# Editing a nanobody against an Oxalobacteraceae response regulatory domain-containing protein

Target sequence: MPTILIAEDNLDAMESLTEVLRTEGYAVLAAQDGQVAIEIAKVFKPDVVLTDIDMPNLDGLSLCFQIKANADLANIPVVLLSGRLPIYQPEGVFDVIQKPMLIEEVLSSVRAAVRHSKTSRMESEICTS

Starting nanobody, numbered sequentially along the chain: QVQLQESGGGLVQAGGSLRLSCAKSGRPFSNYYMGWFRQAPGKEREFVAAIVWDDGLTNYADSVKGRFTILRDKGMNTAYLQMNSLEPEDTAVYYCAALDMSVSSYSESSFWGQGTQVTVSS

In silico complex, binder last:
């Protein structure tokens, strides 16, 4: 069962995203800031990180950078949620979803990220075995 | 006011088994995990196993997969680490940890037990 880590400091948004993703059959881990999120990622190694840009202690861009800089986590695709326009896709980010979000935008992006994560892990396992 | 009460450590011969316990008391958490980390002399603290309290999602360090099992008893607010097929390399101080995933401050999110010694003789 694919595991999605949500990093979001707005509790209503977090609850809505969690419910949507769990209804699709994903396991969901949730954090309210980037420092908690990175610690969860180190312990549970989720298949996808879905993060808001603006968070306390460690923002979503810094979270993405730390994930990509960590060899054990670097293959995990990071999807950003942005409330700012215009948005470019930063290096290392799998996808950017513009707020206000549609449920279908979230689900489409997460499905693509999960497929990418499975492909990357399968290639890695072949190389090391 | 969060307390983690650890128990179950000790001395055991290689191939043996031990079961660690960690009871959480104090402030209730709505979304959290519990787990164990360990620290051998002269080494950094390393992850061993964790369990998400509500849904039971687990993860293990590669070095312990297949030998250790993390379990929870929600009624007792207690996590257990069943350690089988112990090896001398498992010798360490084992620390219970809890992480409150529902707080917005990292300094208020993590809590640690005092540690319990596990010694595996060859």
């Amino acid at each position: 069962m694919p595991t999605i880590l949500i990093a979001e400091d707005n509790l209503d948004a977090m609850e809505s995203l969690t419910e949507v993703l769990r209804t699709e059959g994903y396991a969901v881990l949730a954090a309210q800031d980037g420092q908690v999120a990175i610690e969860i990622a180190k312990v549970f190694k989720p298949d996808v990180v879905l993060t808001d840009i603006d968070m306390p202690n460690l923002d979503g861009l810094s979270l993405c950078f730390q994930i990509k800089a960590n060899a054990d986590l670097a293959n995990i695709p990071v999807v950003l949620l942005s409330g700012r326009l215009p948005i470019y896709q930063p290096e290392g980010v799998f996808d950017v979803i513009q707020k206000p979000m549609l449920i279908e935008e979230v689900l489409s992006s997460v499905r693509a990220a999960v497929r990418h994560s499975k492909t990357s892990r399968m290639e890695s396992e072949i190389c090391t075995s | 006011q969060v307390q983690l009460q650890e128990s179950g450590g000790g001395l055991v011969q290689a191939g043996g088994s031990l079961r660690l316990s960690c009871a959480k008391s104090g402030r209730p958490f709505s979304n959290y995990y519990m787990g164990w980390f360990r620290q051998a002399p002269g080494k950094e603290r390393e992850f061993v196993a964790a369990i998400v309290w509500d849904d039971g999602l687990t993860n293990y360090a590669d070095s312990v997969k297949g030998r250790f099992t993390i379990l929870r008893d929600k009624g007792m607010n207690t996590a257990y680490l069943q350690m089988n097929s112990l090896e001398p390399e498992d010798t360490a101080v084992y620390y219970c940890a809890a992480l409150d995933m529902s707080v917005s401050s990292y300094s208020e999110s993590s809590f640690w037990g005092q540690g319990t010694q596990v010694t595996v003789s060859s």

Every structure and binding outcome here comes from computation, and nothing has been measured.

## 1. Asn59Tyr

The binder's Asn59, in CDR2, hydrogen-bonds to the backbone of target Val43 and lies against Phe44. How does Asn59Tyr compare with the parent sequence, here the starting nanobody?

Prediction: Binding is expected to weaken sharply, and the edit is dropped. The variant has no reliable pose, probably because a bulky ring cannot reproduce the small amide's hydrogen bond.

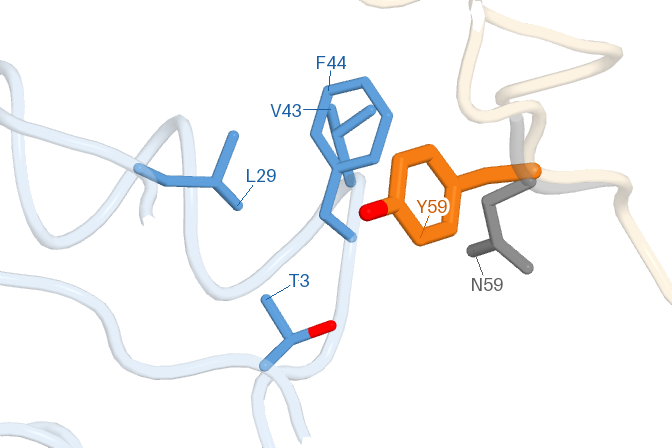
Asn59Tyr is laid onto the parent's pose near target Thr3, Leu29, Val43 and Phe44, with the old side chain gray, the new one orange and target residues blue. These views use one predicted model apiece and draw its polar contacts as dashes; the text follows the consensus of the predictions, so the two can differ.

## 2. Asn59His + Ser104Lys

Binder Asn59 holds target Val43 and Phe44, while Ser104 in CDR3 hydrogen-bonds through its backbone to target Asn57. What does Asn59His + Ser104Lys do?

Prediction: The pair is computed to be highly unfavorable and is discarded. No dependable pose emerges. Losing the Asn59 amide may be enough to explain this, but the edits cannot be judged separately.

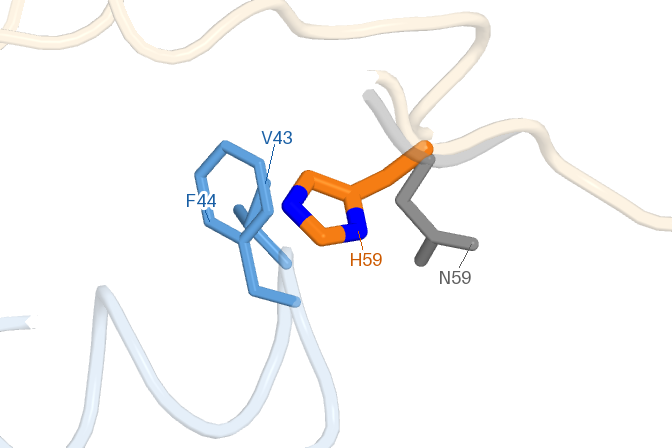
Asn59His is laid onto the parent's pose beside target Val43 and Phe44.

## 3. Leu99Phe + Val103Ser

In the binder's CDR3, Leu99 only grazes target Val36, Glu39 and Ile40, and Val103 grazes Gln32, Asp33 and Val36. How does Leu99Phe + Val103Ser fare?

Prediction: These edits are predicted to strengthen binding, and both enter the parent sequence. Phe99 rests against the helix at Val36, Glu39 and Ile40, while Ser103 brushes Asp33 and Val36. The larger ring plausibly fills space that leucine leaves open, though either edit may contribute.

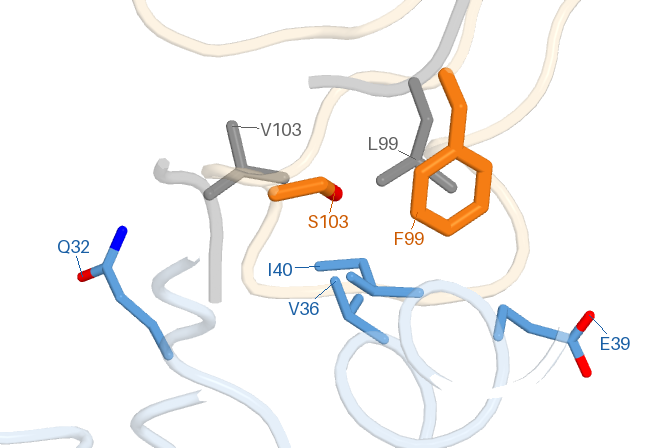
Leu99Phe + Val103Ser is shown with target Gln32, Val36, Glu39 and Ile40.

## 4. Asn59Asp

Asn59Asp swaps the binder amide that meets target Val43 and Phe44 for a carboxylate of similar shape. What follows?

Prediction: The swap is expected to hurt badly, so Asn59 stays. The variant finds no convincing pose. Aspartate cannot donate a hydrogen bond to a backbone carbonyl, and it would place a charge against a hydrophobic patch.

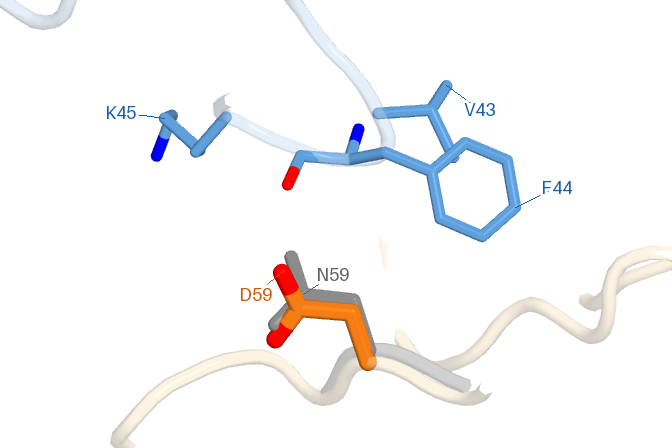
Asn59Asp is laid onto the parent's pose near target Val43, Phe44 and Lys45.

## 5. Tyr33Asn

The binder's Tyr33, in CDR1, lies against target Val43 and Phe44. What is the effect of Tyr33Asn?

Prediction: This edit is predicted to be very harmful and is rejected. The pose becomes uncertain, presumably because a short polar side chain cannot cover these hydrophobic residues.

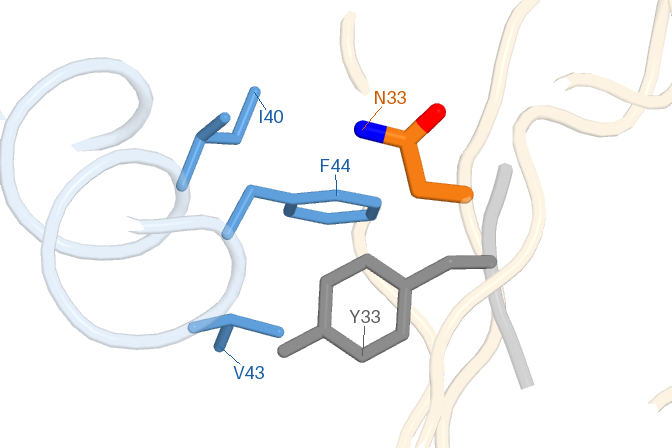
Tyr33Asn is shown with target Ile40, Val43 and Phe44.

## 6. Phe99Ala

Binder Phe99 covers target Val36, Glu39 and Ile40. How does the variant with Phe99Ala compare?

Prediction: Binding is predicted to weaken greatly, and Phe99 is retained. No trustworthy pose remains. A methyl group probably leaves a gap against the helix, which supports a role for bulk here.

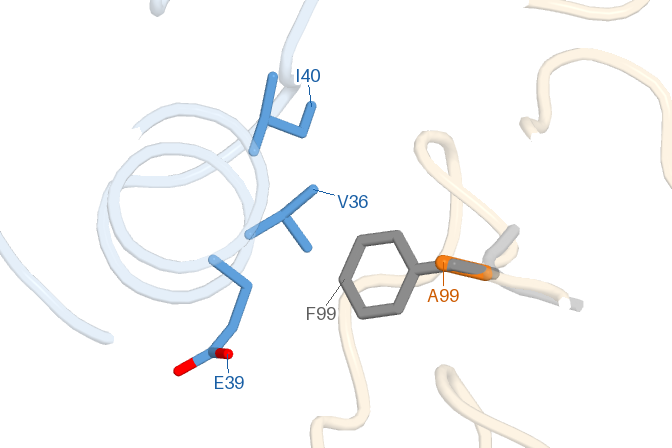
Phe99Ala is shown with target Val36, Glu39 and Ile40.

## 7. Tyr33Phe

Tyr33Phe removes the hydroxyl from the binder ring that contacts target Val43 and Phe44. What happens?

Prediction: The edit is expected to help and joins the parent sequence. Phe33 keeps the same partners, although binder Ser102 loses a backbone hydrogen bond to target Gln32. The contacts show no obvious gain, but a plain ring may suit this nonpolar patch better.

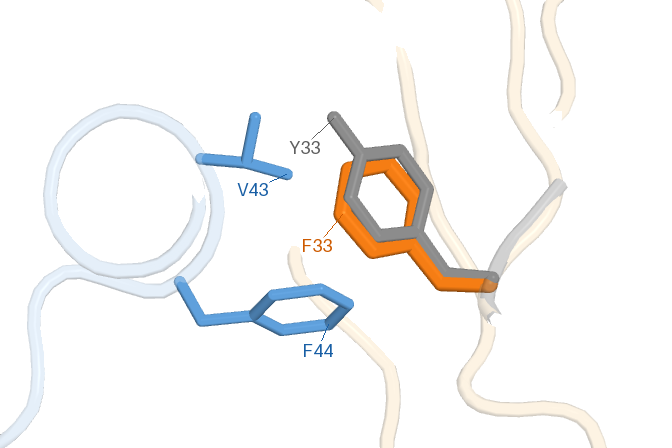
Tyr33Phe is shown with target Val43 and Phe44.

## 8. Ile51Met

The binder's Ile51, in CDR2, makes only glancing contact with target Phe44. Does Ile51Met matter?

Prediction: Methionine is computed to be unfavorable, and Ile51 stays. Contact with Phe44 remains marginal and does not explain the result. Isoleucine may better support the nanobody's own fold.

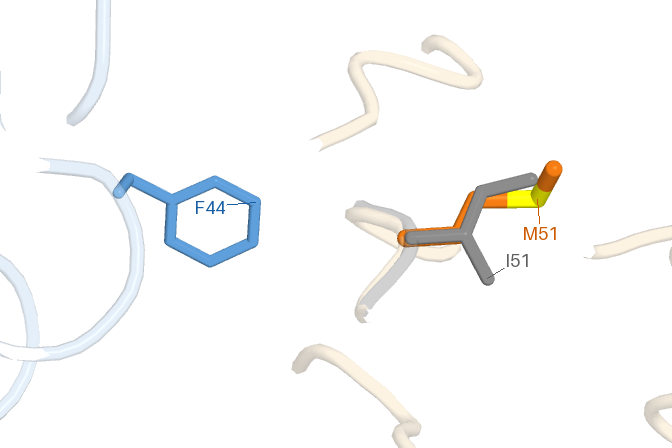
Ile51Met is shown with target Phe44.

## 9. Ser103Leu

Binder Ser103 lightly brushes target Asp33 and Val36. What does Ser103Leu do?

Prediction: The edit is predicted to weaken binding and is set aside. Leu103 makes the same faint contacts, while binder Tyr106 loses its packing against target Gln35. The added bulk may shift CDR3 without gaining any grip.

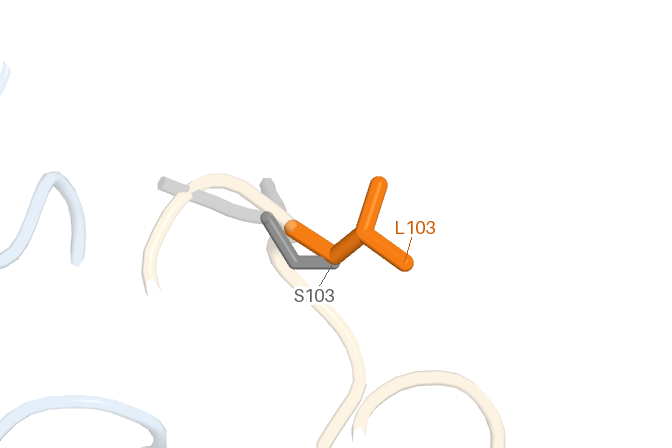
Ser103Leu is shown, with no target residue close enough to draw.

## 10. Ser110Phe

Ser110, in the binder's CDR3, has no consistent target contact. How does Ser110Phe fare?

Prediction: It is predicted to be harmless but of no clear benefit, and the parent sequence stands. Phe110 reaches target Glu39, while binder Asn31 loses its hydrogen bond to the backbone of target Ala30. The gain and loss may offset each other.

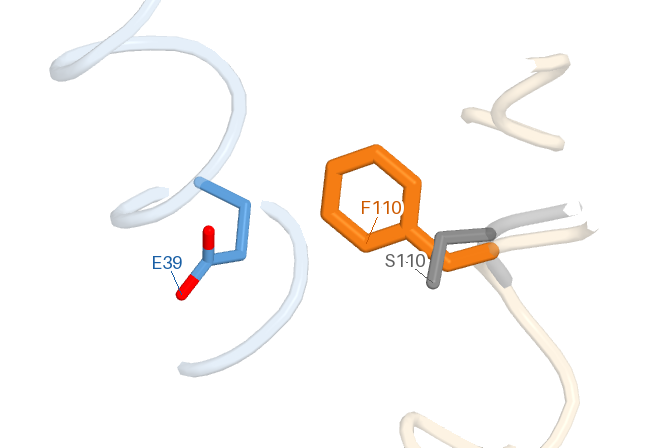
Ser110Phe is shown with target Glu39.

## 11. Asp55Val + Tyr106Trp

Binder Asp55 in CDR2 skims target Arg22 and Val28, and Tyr106 in CDR3 leans on target Gln35. What comes of Asp55Val + Tyr106Trp?

Prediction: Together they are expected to hurt, and neither is kept. Val55 skims only Arg22. Trp106 spreads over Gln35, Val36 and Glu39, but binder Phe99 loses its packing with Val36 and Glu39. The rings may compete for the same surface, though removing a negative charge near Arg22 could also matter.

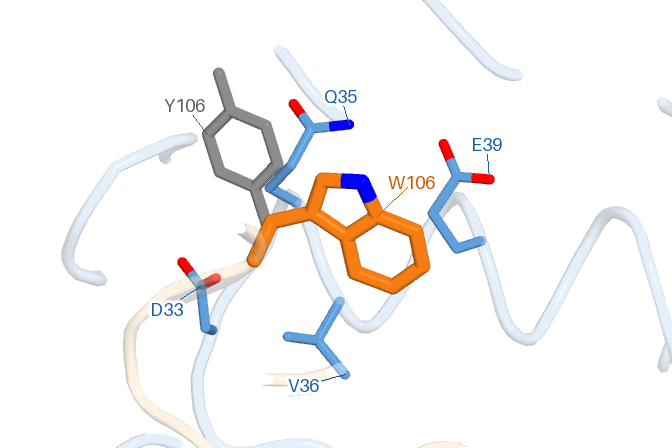
Tyr106Trp is shown with target Asp33, Gln35, Val36 and Glu39.

## 12. Thr58Ala

The binder's Thr58, in CDR2, scarcely meets target Phe44. What is the effect of Thr58Ala?

Prediction: Alanine is predicted to be harmful, so threonine remains. The faint contact persists and offers no explanation. Threonine may steady the strand carrying binder Leu57 and Asn59.

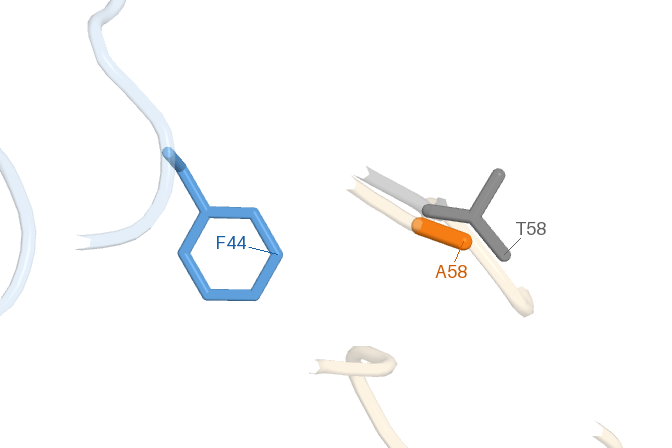
Thr58Ala is shown with target Phe44.

## 13. Ser104Thr

Binder Ser104 makes a backbone hydrogen bond to Asn57 in a target loop. How does Ser104Thr compare?

Prediction: Threonine is computed to be favorable and becomes part of the parent sequence. It preserves the hydrogen bond and also nestles against target Gln32. The extra methyl group probably adds packing without disturbing the backbone.

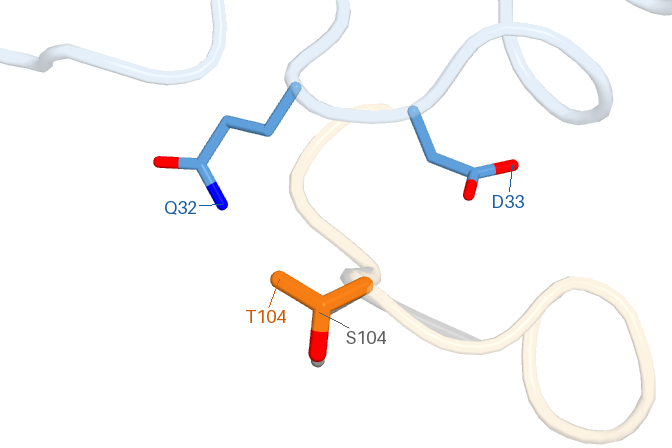
Ser104Thr is shown with target Gln32 and Asp33.

## 14. Ser110Phe

With Thr104 in place, binder Ser110 still lacks a steady target partner. What does Ser110Phe do in this setting?

Prediction: Binding is expected to stay about the same, and the edit is not adopted. Phe110 again meets target Glu39, this time with no loss elsewhere. That suggests the added contact is itself worth little.

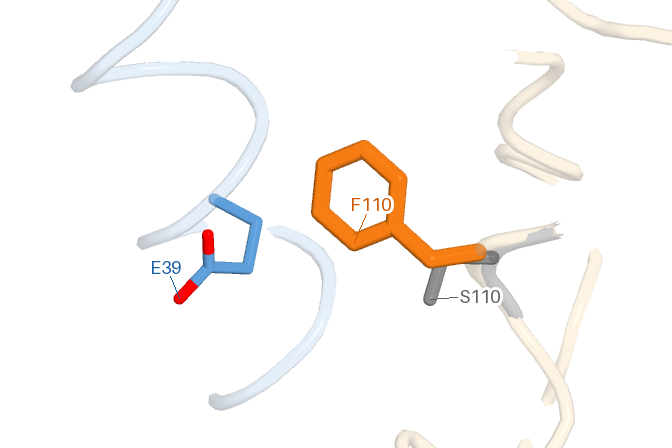
Ser110Phe is shown beside target Glu39.

## 15. Phe33Leu + Leu57Ser

Binder Phe33 contacts target Val43 and Phe44, and binder Leu57 in CDR2 contacts target Leu29 and Phe44. How does Phe33Leu + Leu57Ser fare?

Prediction: The combination is predicted to weaken binding severely and is discarded. The variant has no reliable pose. Both edits probably strip hydrophobic cover from Phe44, but their shares are unknown.

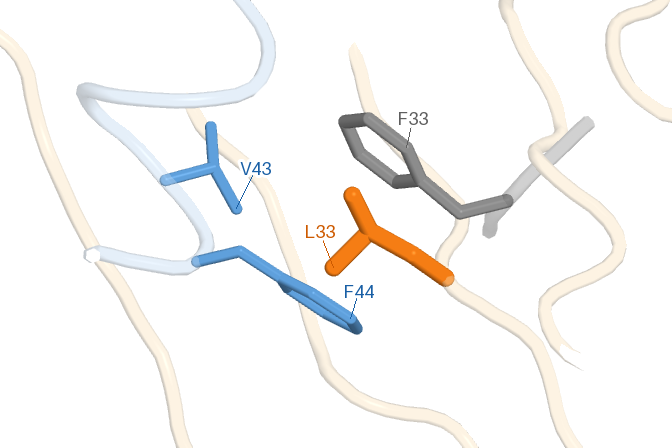
Phe33Leu is shown with target Val43 and Phe44.

## 16. Phe33Tyr

Phe33Tyr restores the hydroxyl to the binder ring facing target Val43 and Phe44, now with Thr104 present. What follows?

Prediction: The edit is expected to hurt, and Phe33 stays. Tyr33 touches the same residues, so contacts alone do not explain it. As variant 7 suggests, the hydroxyl may be costly to bury here.

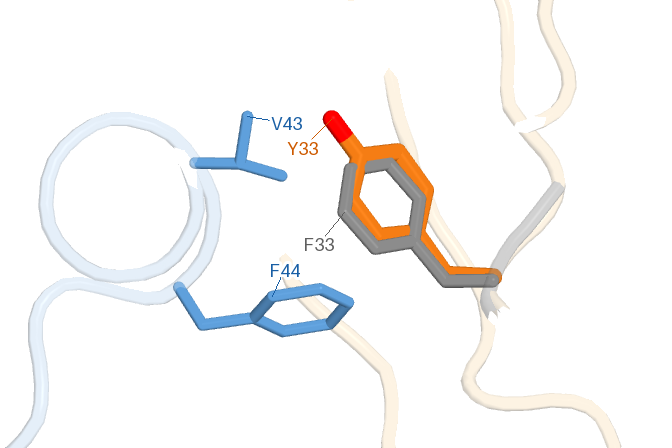
Phe33Tyr is shown with target Val43 and Phe44.

## 17. Trp53Met + Ser110Phe

Neither binder Trp53 in CDR2 nor Ser110 in CDR3 contacts the target consistently. What does Trp53Met + Ser110Phe do?

Prediction: The pair is computed to be roughly neutral and is not carried forward. Met53 finds no steady partner, Phe110 meets target Glu39, and binder Asn31 loses its hydrogen bond to target Ala30. Both edited positions seem peripheral.

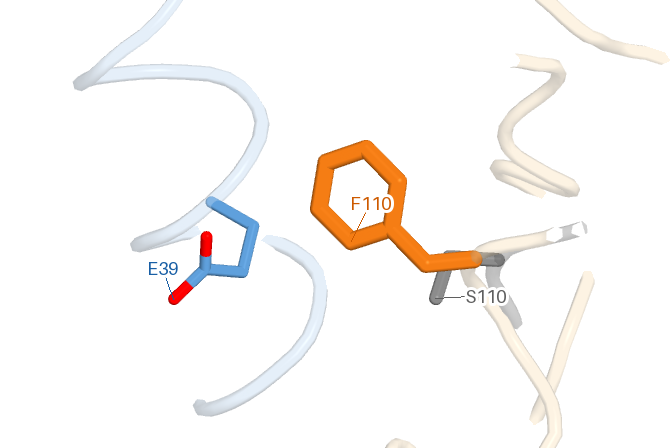
Ser110Phe is shown next to target Glu39.

## What this target wants from a binder

The best design is variant 13, carrying Tyr33Phe + Leu99Phe + Val103Ser + Ser104Thr. It has a confidently modelled interface and is predicted to bind far better than the starting nanobody.

Final sequence: QVQLQESGGGLVQAGGSLRLSCAKSGRPFSNYFMGWFRQAPGKEREFVAAIVWDDGLTNYADSVKGRFTILRDKGMNTAYLQMNSLEPEDTAVYYCAAFDMSSTSYSESSFWGQGTQVTVSS

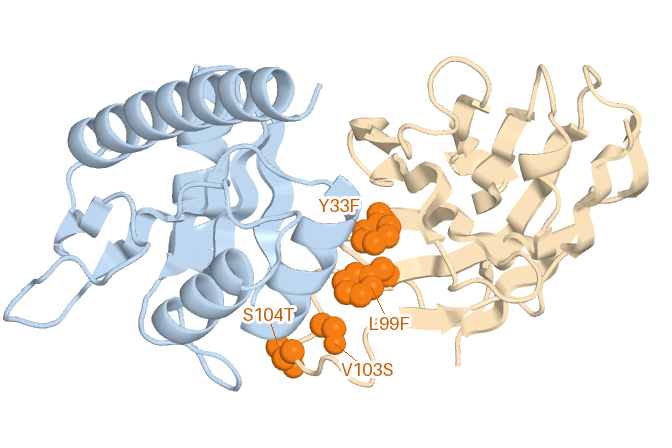
The final complex has the target in pale blue, the binder in pale orange and the side chains that differ from the start as orange spheres.

The predictions favor hydrophobic cover for target Val43 and Phe44, supplied by binder Phe33, Phe47, Ala50, Val52 and Leu57. At position 33, phenylalanine is preferred to tyrosine, and asparagine is strongly disfavored. Beside this cluster, binder Asn59 hydrogen-bonds to the Val43 backbone, and every variant replacing it is predicted to bind far worse.

Along the same target helix, the predictions favor a large ring at binder position 99 against Val36, Glu39 and Ile40, flanked by Met101 on Ile40 and Tyr106 on Gln35 and Glu39. Small polar residues suit binder positions 103 and 104, where Thr104 meets target Gln32 and Asn57. Binder Asn31 adds a hydrogen bond to the target's Ala30 backbone.

The predictions argue against shrinking the hydrophobic side chains around target Phe44 or at binder position 99, and against crowding CDR3. They also favor keeping binder Ile51 and Thr58 despite their slight contacts. An added contact, such as that of Phe110, is not by itself expected to strengthen binding.